Student: The target is an acyltransferase from Hymenobacter sp. HDW8: MYITTAAQIGDYTHLSPYITVIGGAQSTLIVEDFVTIAAGSRLICGSDRFMGDGFTSVTAPEQYRDTVDFGTIRCAKFSGIGTNVVIMPNVTIAEGSVIGACSLVTKDTEPWTIYVGVPARPIKIRPRAKMLEYAKQLGY

The starting minibinder is: QRVHRVIIDAPDDEDEVEELLRFARNVIERRAKPDDSDSVTVVLGDDVVTGTFPDGRRYRIEIRRIQ

The two are predicted to dock like this:
């Protein structure tokens, strides 16, 4: 894992190989309890403003550069991030939401809903009853 | 006492594992920090960091080496 941001990491979590988390120290990743992030996913907590009117290169003089967007990505309890997923700044992956492999997530997701695609769209409701009961038995 | 498992996978590289152990230590220490007068006792093991809070809570972050 390569990480340039601040982070909060919950219990019973697994962060798979080759995950990148970018956006610098003013950006944050929040991974809540019972979250898995699969290999190769890119969590863009902060980004250059490509739709701004300034230069984006750090080699350009500062007075001519656009600002960087800093933000937070939150993976809420019981969510799952598939392999090679890209998540944009300020996105919340809602409780129990799952993102299919190779998806681009540009907006918050709905709870207990599976998203796929570029951009990611909801395709299926995810069952929650057993998972919530198991977590309760563990004291959550 | 509950011991909670967090697994972070890393390449089998001593420098990367060491950086992730420092990162894991910071994650544990931040769990205690805001408005909490408690101190976390942090123990560094081989590829693992364990924090123990004064109230007996324990958190464990394991760095698992992947080929």
């Amino acid at each position: 894992m390569y990480i340039t941001t601040a982070a909060q990491i919950g219990d019973y979590t697994h962060l798979s190989p080759y995950i990148t988390v970018i956006g610098g120290a003013q950006s944050t990743l929040i991974v809540e309890d019972f979250v898995t992030i699969a290999a190769g996913s890119r969590l863009i907590c902060g980004s250059d403003r490509f739709m701004g009117d300034g230069f984006t290169s750090v080699t350009a003089p500062e007075q001519y550069r656009d600002t960087v967007d800093f933000g937070t990505i939150r993976c809420a309890k019981f969510s799952g991030i598939g392999t090679n997923v890209v998540i944009m700044p300020n996105v919340t992956i809602a409780e129990g939401s799952v993102i299919g492999a190779c998806s681009l997530v540009t907006k918050d997701t709905e709870p207990w809903t599976i998203y796929v695609g570029v951009p990611a769209r909801p395709i299926k409701i995810r069952p929650r009853a057993k998972m919530l009961e198991y977590a309760k038995q563990l004291g959550y | 006492q509950r011991v909670h498992r967090v697994i972070i996978d890393a390449p089998d590289d001593e420098d990367e594992v060491e950086e992730l152990l420092r990162f894991a230590r910071n994650v544990i220490e931040r769990r205690a920090k805001p408005d909490d007068s408690d101190s976390v006792t942090v123990v560094l093991g081989d590829d693992v960091v364990t924090g123990t809070f004064p109230d007996g809570r324990r958190y464990r972050i394991e760095i698992r080496r992947i080929q």

Tutor: The structures and effects on binding here are all computed, and none is measured.

Student: The first mutation is L to A at position 20, in the binder's first helix, where L20's contacts are uncertain because the starting design has no reliable placement. Is that a predicted improvement or regression?

Tutor: An improvement, and it carries forward. A20 only grazes the target's M1, so a smaller side chain may let the helix settle against the target.

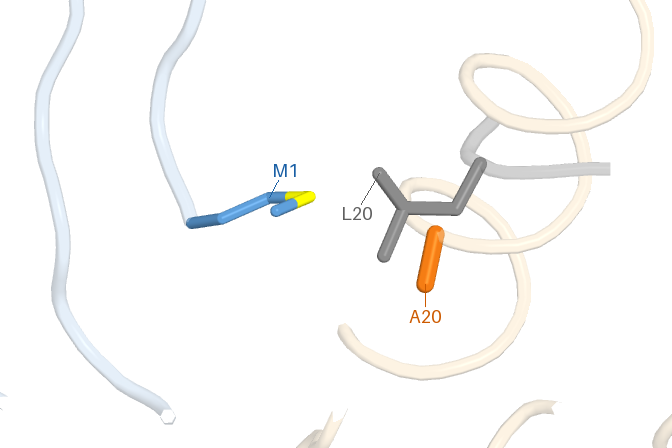
L to A at position 20 near the target's M1, with the old side chain gray, the new one orange and target residues blue. Only one of the repeated predictions is pictured each time, with dashes for its possible hydrogen bonds; a bond that most other predictions lack is treated as absent in the text.

Student: Next come N to S at position 26, R to E at 30 and P to V at 34. Of these helix residues, only R30 touches the target, at A6. Do they reduce predicted binding?

Tutor: No, they increase it, and all are kept. E30 still meets the target's A6 and V34 reaches its Q8, though the binder's R2 and R31 lose hydrogen bonds. Replacing proline may steady the helix, but no mutation can be credited alone.

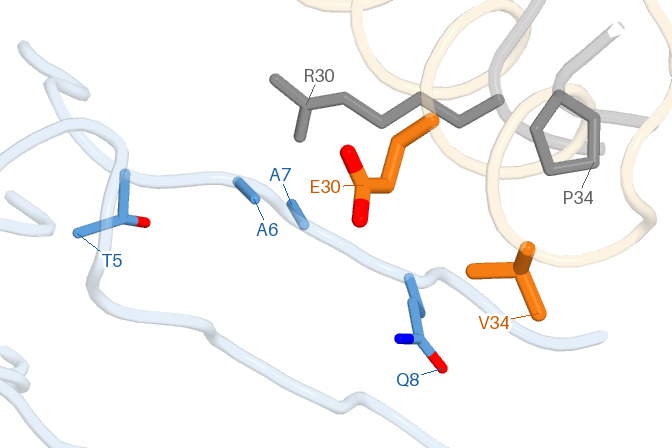
R to E at position 30 and P to V at 34, beside target residues T5 to Q8.

Student: R60, in the fourth strand, has no lasting target contact. Is R to E at position 60 expected to keep, gain or lose binding?

Tutor: Likely to keep it, and R60 stays. E60 makes no contact either, so charge here seems unimportant.

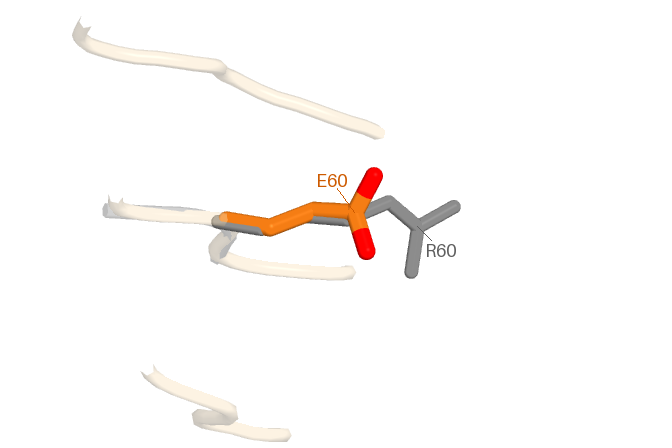
R to E at position 60, with no target residue nearby.

Student: Loop residue S37 is also clear of the target. Is predicted binding lost with S to I at position 37?

Tutor: No, it's gained, and I37 is kept. It makes no steady contact, but the binder's R5 gains a salt bridge to the target's D11 and hydrogen bonds to D11 and Y12, while the binder's H4 loses its hydrogen bond to D11. The benefit looks indirect.

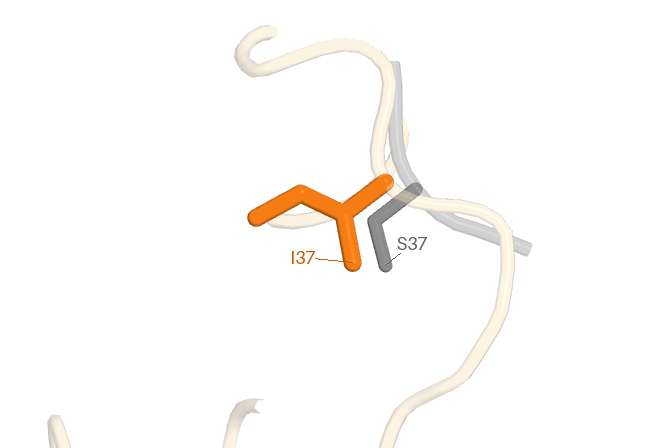
S to I at position 37, with no target residue in range.

Student: Its neighbor D36 lacks contacts too. Is modelled binding gained or reduced with D to N at position 36?

Tutor: Neither, so D36 stays. N36 is likewise off the interface, which probably makes the lost charge harmless.

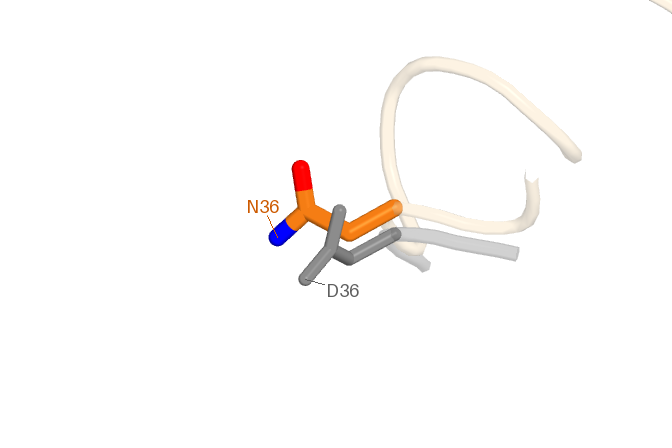
D to N at position 36, away from the target.

Student: Now take I to V at position 7, D to S at 9 and F to M at 23. I7 and D9, in the first strand, pair with the target's backbone and touch its H14. F23, on the helix, rests against the target's M1, I3, A7, I9 and L15. Is this a predicted improvement or regression over the best design so far?

Tutor: A large regression. Strand pairing survives, but S9 loses the target's S16, and M23 retains only its M1 and I3. Poorer coverage of that hydrophobic patch may be part of the cause.

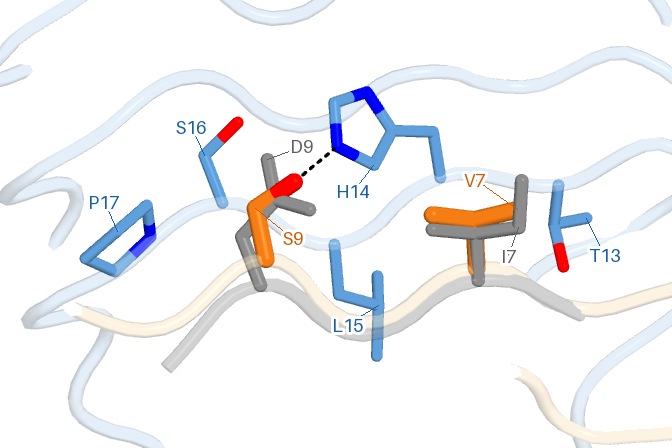
I to V at position 7 and D to S at 9, along target residues T13 to P17.

Student: What about R to K at positions 2 and 5, with D to M at 9? R2 touches the target's Y140, R5 bonds to its D11 and Y12, and D9 hydrogen-bonds to its H14. Do these reduce predicted binding?

Tutor: Yes, sharply. K2 keeps its contact, but K5 retains only backbone pairing and M9 loses the H14 bond. Lysine lacks arginine's broad hydrogen-bonding tip, and methionine is nonpolar, so either could contribute.

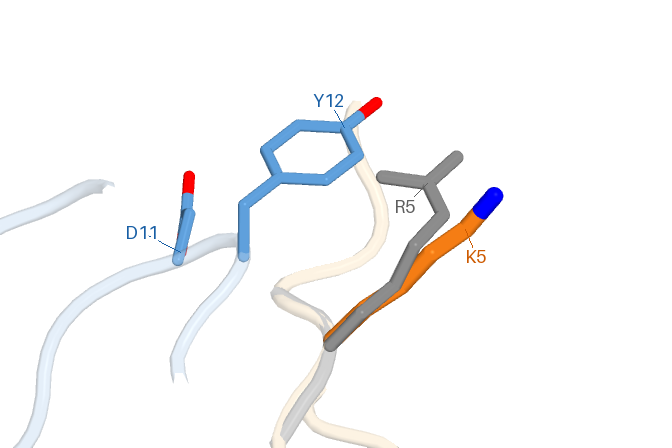
R to K at position 5, by the target's D11 and Y12.

Student: R31, on the helix, brushes the target's Q8. Should R to F at position 31 keep, gain or lose binding?

Tutor: It is predicted to lose a great deal. F31 finds no steady contact, and the binder's E30 leaves the target's A6. The ring may shift the helix, though these small changes hardly explain the drop.

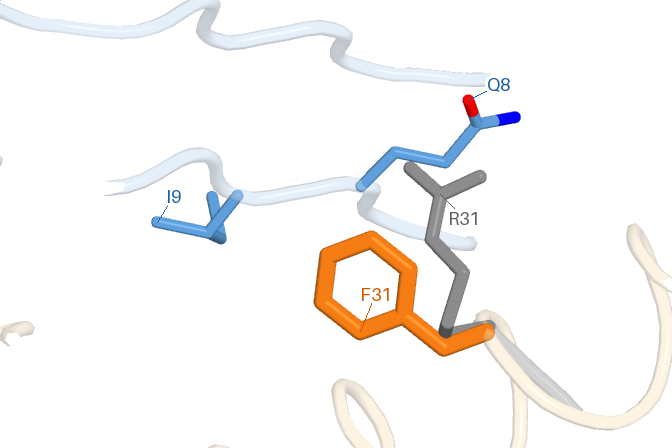
R to F at position 31, near the target's Q8 and I9.

Student: Consider I to S at position 7, E to K at 19 and R to Q at 64. I7 lies against the target's H14, R64 hydrogen-bonds to it, and E19 grazes the target's M1. Is predicted binding lost?

Tutor: Yes, it declines. S7 and K19 keep the old contacts, while Q64 loses the bond. Serine offers less surface and favors strands less than isoleucine, which may contribute.

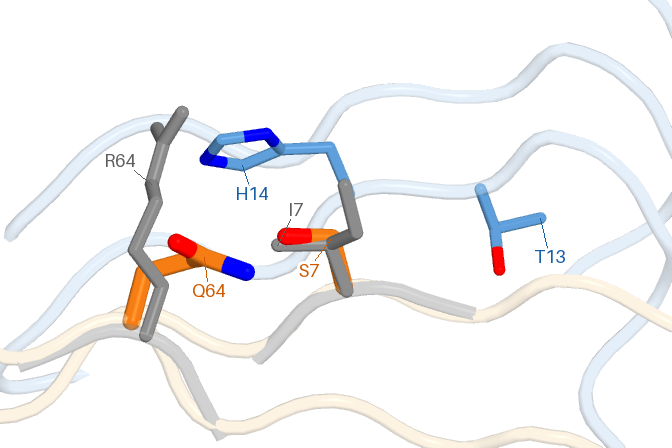
I to S at position 7 and R to Q at 64, by the target's T13 and H14.

Student: Next are A to L at position 10, P to R at 11 and E to L at 19. A10 has no steady contact, P11 meets the target's Y18, and E19 skims its M1. Is modelled binding gained or reduced?

Tutor: Greatly reduced. L10 reaches the target's M1 and R11 adds its P17, while L19 loses contact. Proline may have been shaping the strand's end, but the contacts give no clear explanation.

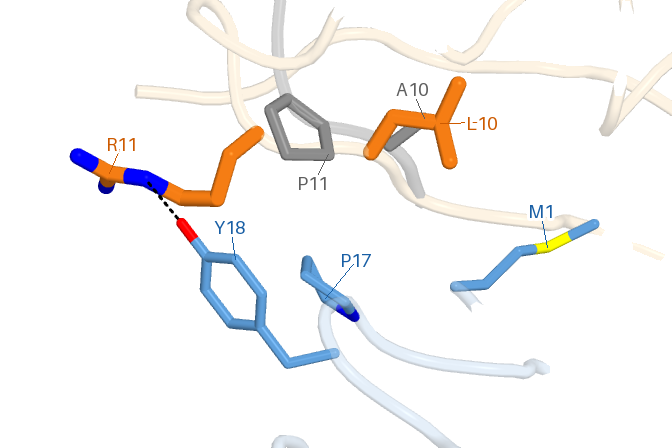
A to L at position 10 and P to R at 11, with the target's M1, P17 and Y18.

Student: Then come R to H at position 5, I to L at 8 and E to W at 30. R5 forms the salt bridge, I8 touches the target's M1 and L15, and E30 its A6. Is this a predicted improvement or regression?

Tutor: A large regression. L8 keeps its contacts and W30 adds the target's Q8, but H5 loses the salt bridge, and the binder's F23 and V34 slip off the target's L15 and Q8, respectively. Short, mostly neutral histidine may suit aspartate poorly, and tryptophan may crowd the helix.

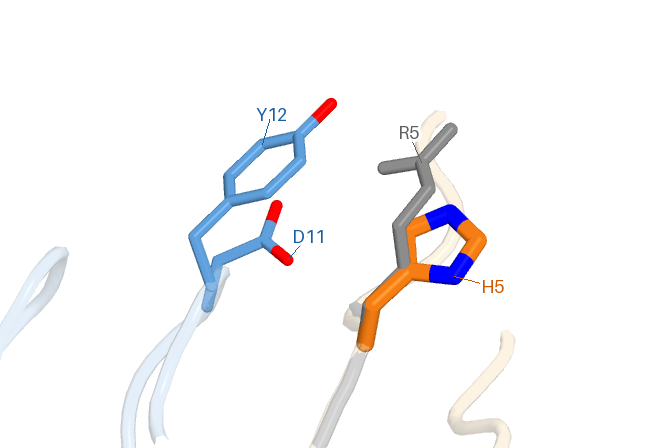
R to H at position 5, beside the target's D11 and Y12.

Student: Take F to Y at position 23, R to E at 31 and Y to F at 59. F23 covers the hydrophobic patch, while R31 and Y59 lightly touch the target's Q8 and I9, respectively. Do these reduce predicted binding?

Tutor: Yes, severely. The binder can no longer be placed reliably, so contacts cannot tell us which mutation is responsible.

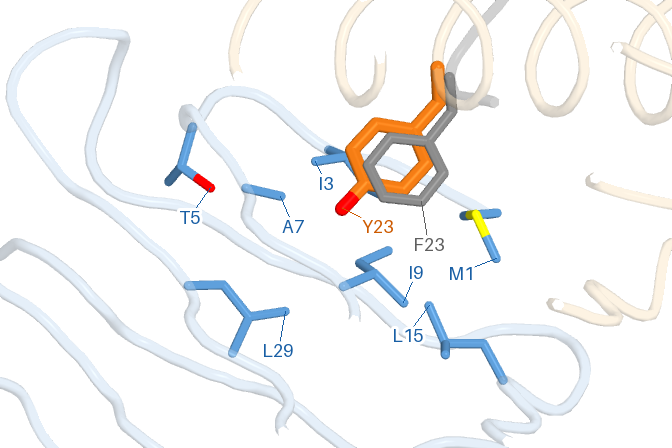
F to Y at position 23, among the target's M1, I3, A7, I9 and L15.

Student: V6, in the first strand, sits against the target's I9. Is V to Y at position 6 expected to keep, gain or lose binding?

Tutor: Likely to lose it, heavily. The placement again becomes uncertain, suggesting that tyrosine is too bulky for this spot.

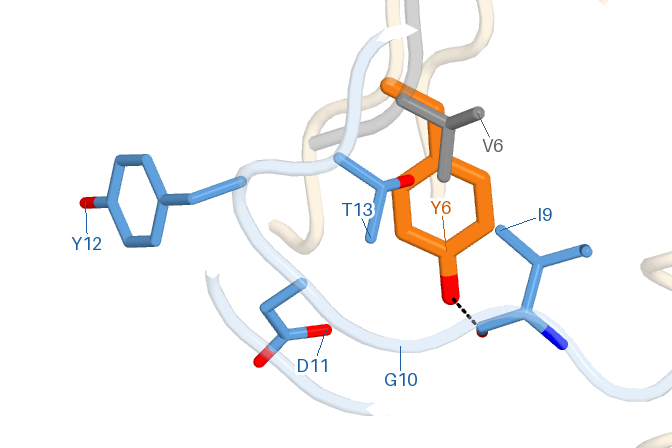
V to Y at position 6, near target residues I9 to T13.

Student: I66, in the fourth strand, leans on the target's P17. Is predicted binding lost with I to V at position 66?

Tutor: No, it's preserved, and I66 stays. V66 only brushes the target's P17, but the binder's P11 now touches it, perhaps compensating.

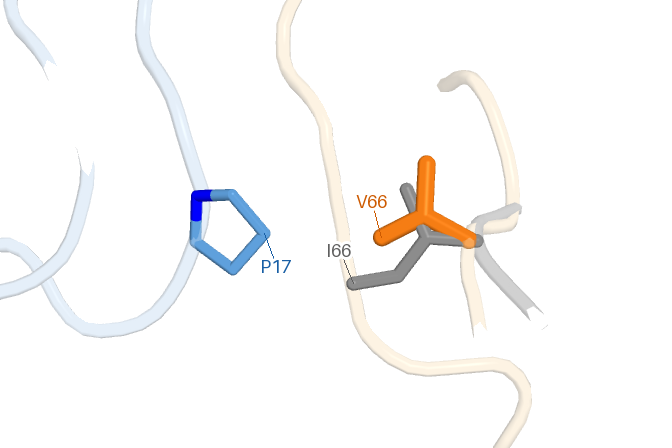
I to V at position 66, beside the target's P17.

Student: E19 just reaches the target's M1. Is modelled binding gained or reduced with E to F at position 19 alone?

Tutor: Reduced. F19 rests on the target's M1 and I3, but the binder's E30 loses the target's A6. Added bulk at one end of the helix may unseat the other.

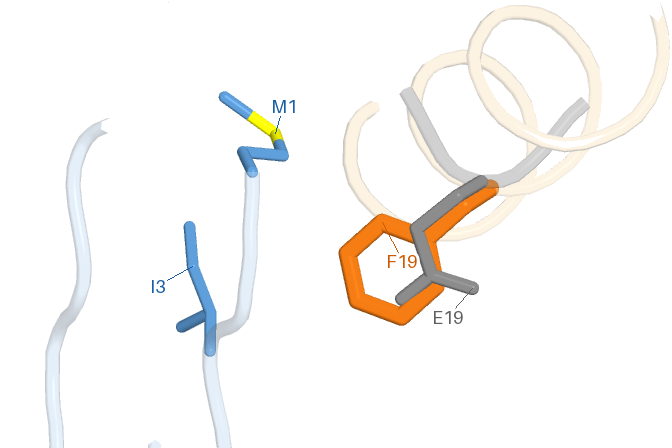
E to F at position 19, with the target's M1 and I3.

Student: Is F to Y at position 23 alone, on the hydrophobic patch, a predicted improvement or regression?

Tutor: A large regression. Y23 loses the target's L15 and keeps the other contacts. Its hydroxyl is probably costly to bury among nonpolar side chains. Methionine, tried in a group, also covered less, so the patch seems to suit phenylalanine closely.

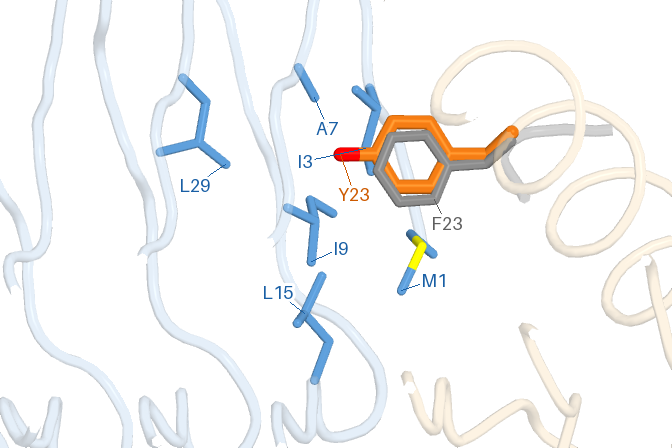
F to Y at position 23, with the target's M1, I3, A7, I9, L15 and L29.

Student: Now S to N at position 26, V to I at 34 and R to E at 58. Only V34 touches the target, at Q8. Do these reduce predicted binding?

Tutor: Yes, greatly. I34 keeps that contact and the others make none, but the binder's R5 loses its bonds to the target's D11 and its side-chain bond to Y12. That indirect loss may matter, though its source is unclear.

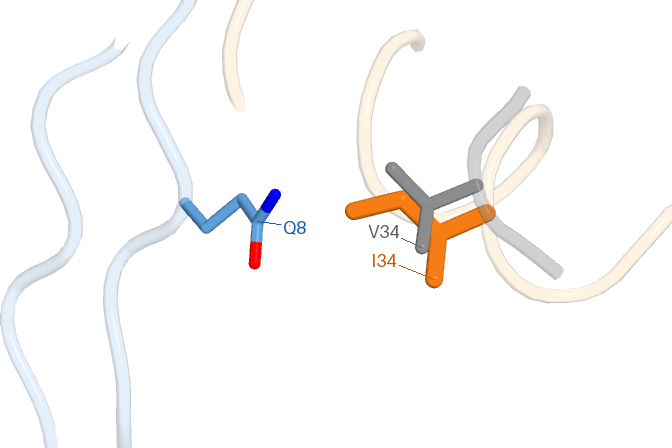
V to I at position 34, by the target's Q8.

Student: What of H to R at position 4, A to V at 10 and D to E at 38? H4 touches the target's D11, and the others have no steady contact. Should the design keep, gain or lose binding?

Tutor: It is predicted to gain, and all are kept. R4 lies against the target's D11, V10 grazes its P17, and E38 makes no contact. The binder's Y59 gains a hydrogen bond to the target's I9 backbone, while R64 loses its bond to the target's H14. Positive charge near D11 and a strand-favoring valine could both help, but neither is tried alone.

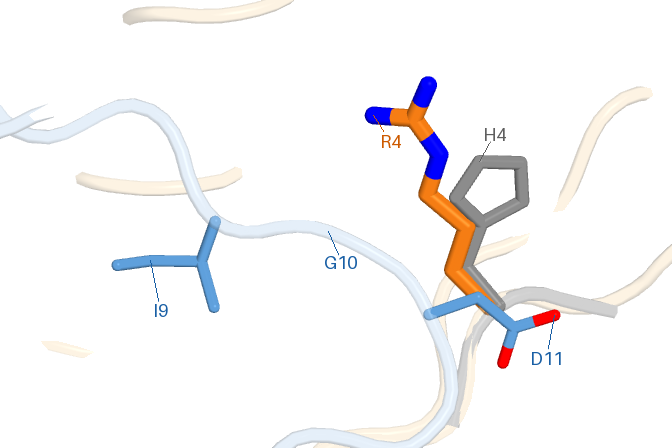
H to R at position 4, near the target's I9, G10 and D11.

Student: Which design is best overall?

Tutor: That last one, with a confidently modelled interface and far better predicted binding than the start: QRVRRVIIDVPDDEDEVEEALRFARSVIEERAKVDDIESVTVVLGDDVVTGTFPDGRRYRIEIRRIQ

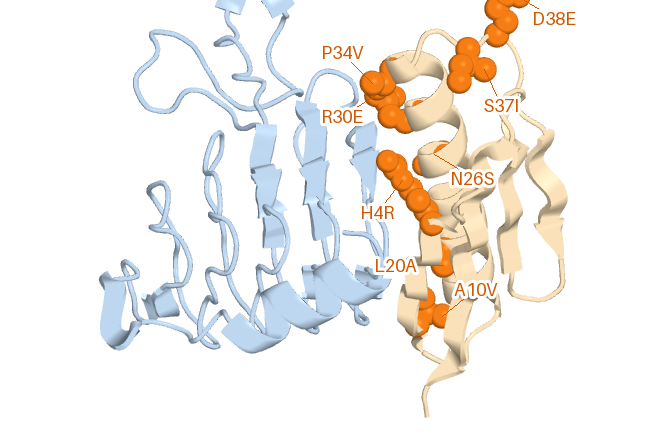
The final complex, with the target pale blue, the binder pale orange and side chains changed from the start as orange spheres.

Student: What does this target want from a binder?

Tutor: The predictions favor a strand whose positions 5, 7 and 9 pair with the backbone of the target's Y12, T13 and L15. Along it they favor arginine at 5 for the target's D11, compact valine at 6 against its I9, isoleucine at 7 and 8, and aspartate at 9 for its H14, though only position 6 is changed alone. From the helix, they favor phenylalanine at 23 on the hydrophobic patch and a small residue at 20.

They disfavor a hydroxyl at 23 and aromatic rings at 6, 19 and 31, even where a ring adds contacts. Positions 36, 60 and 66 tolerate the changes tried, but position 37 suggests that a residue off the interface can still alter predicted binding.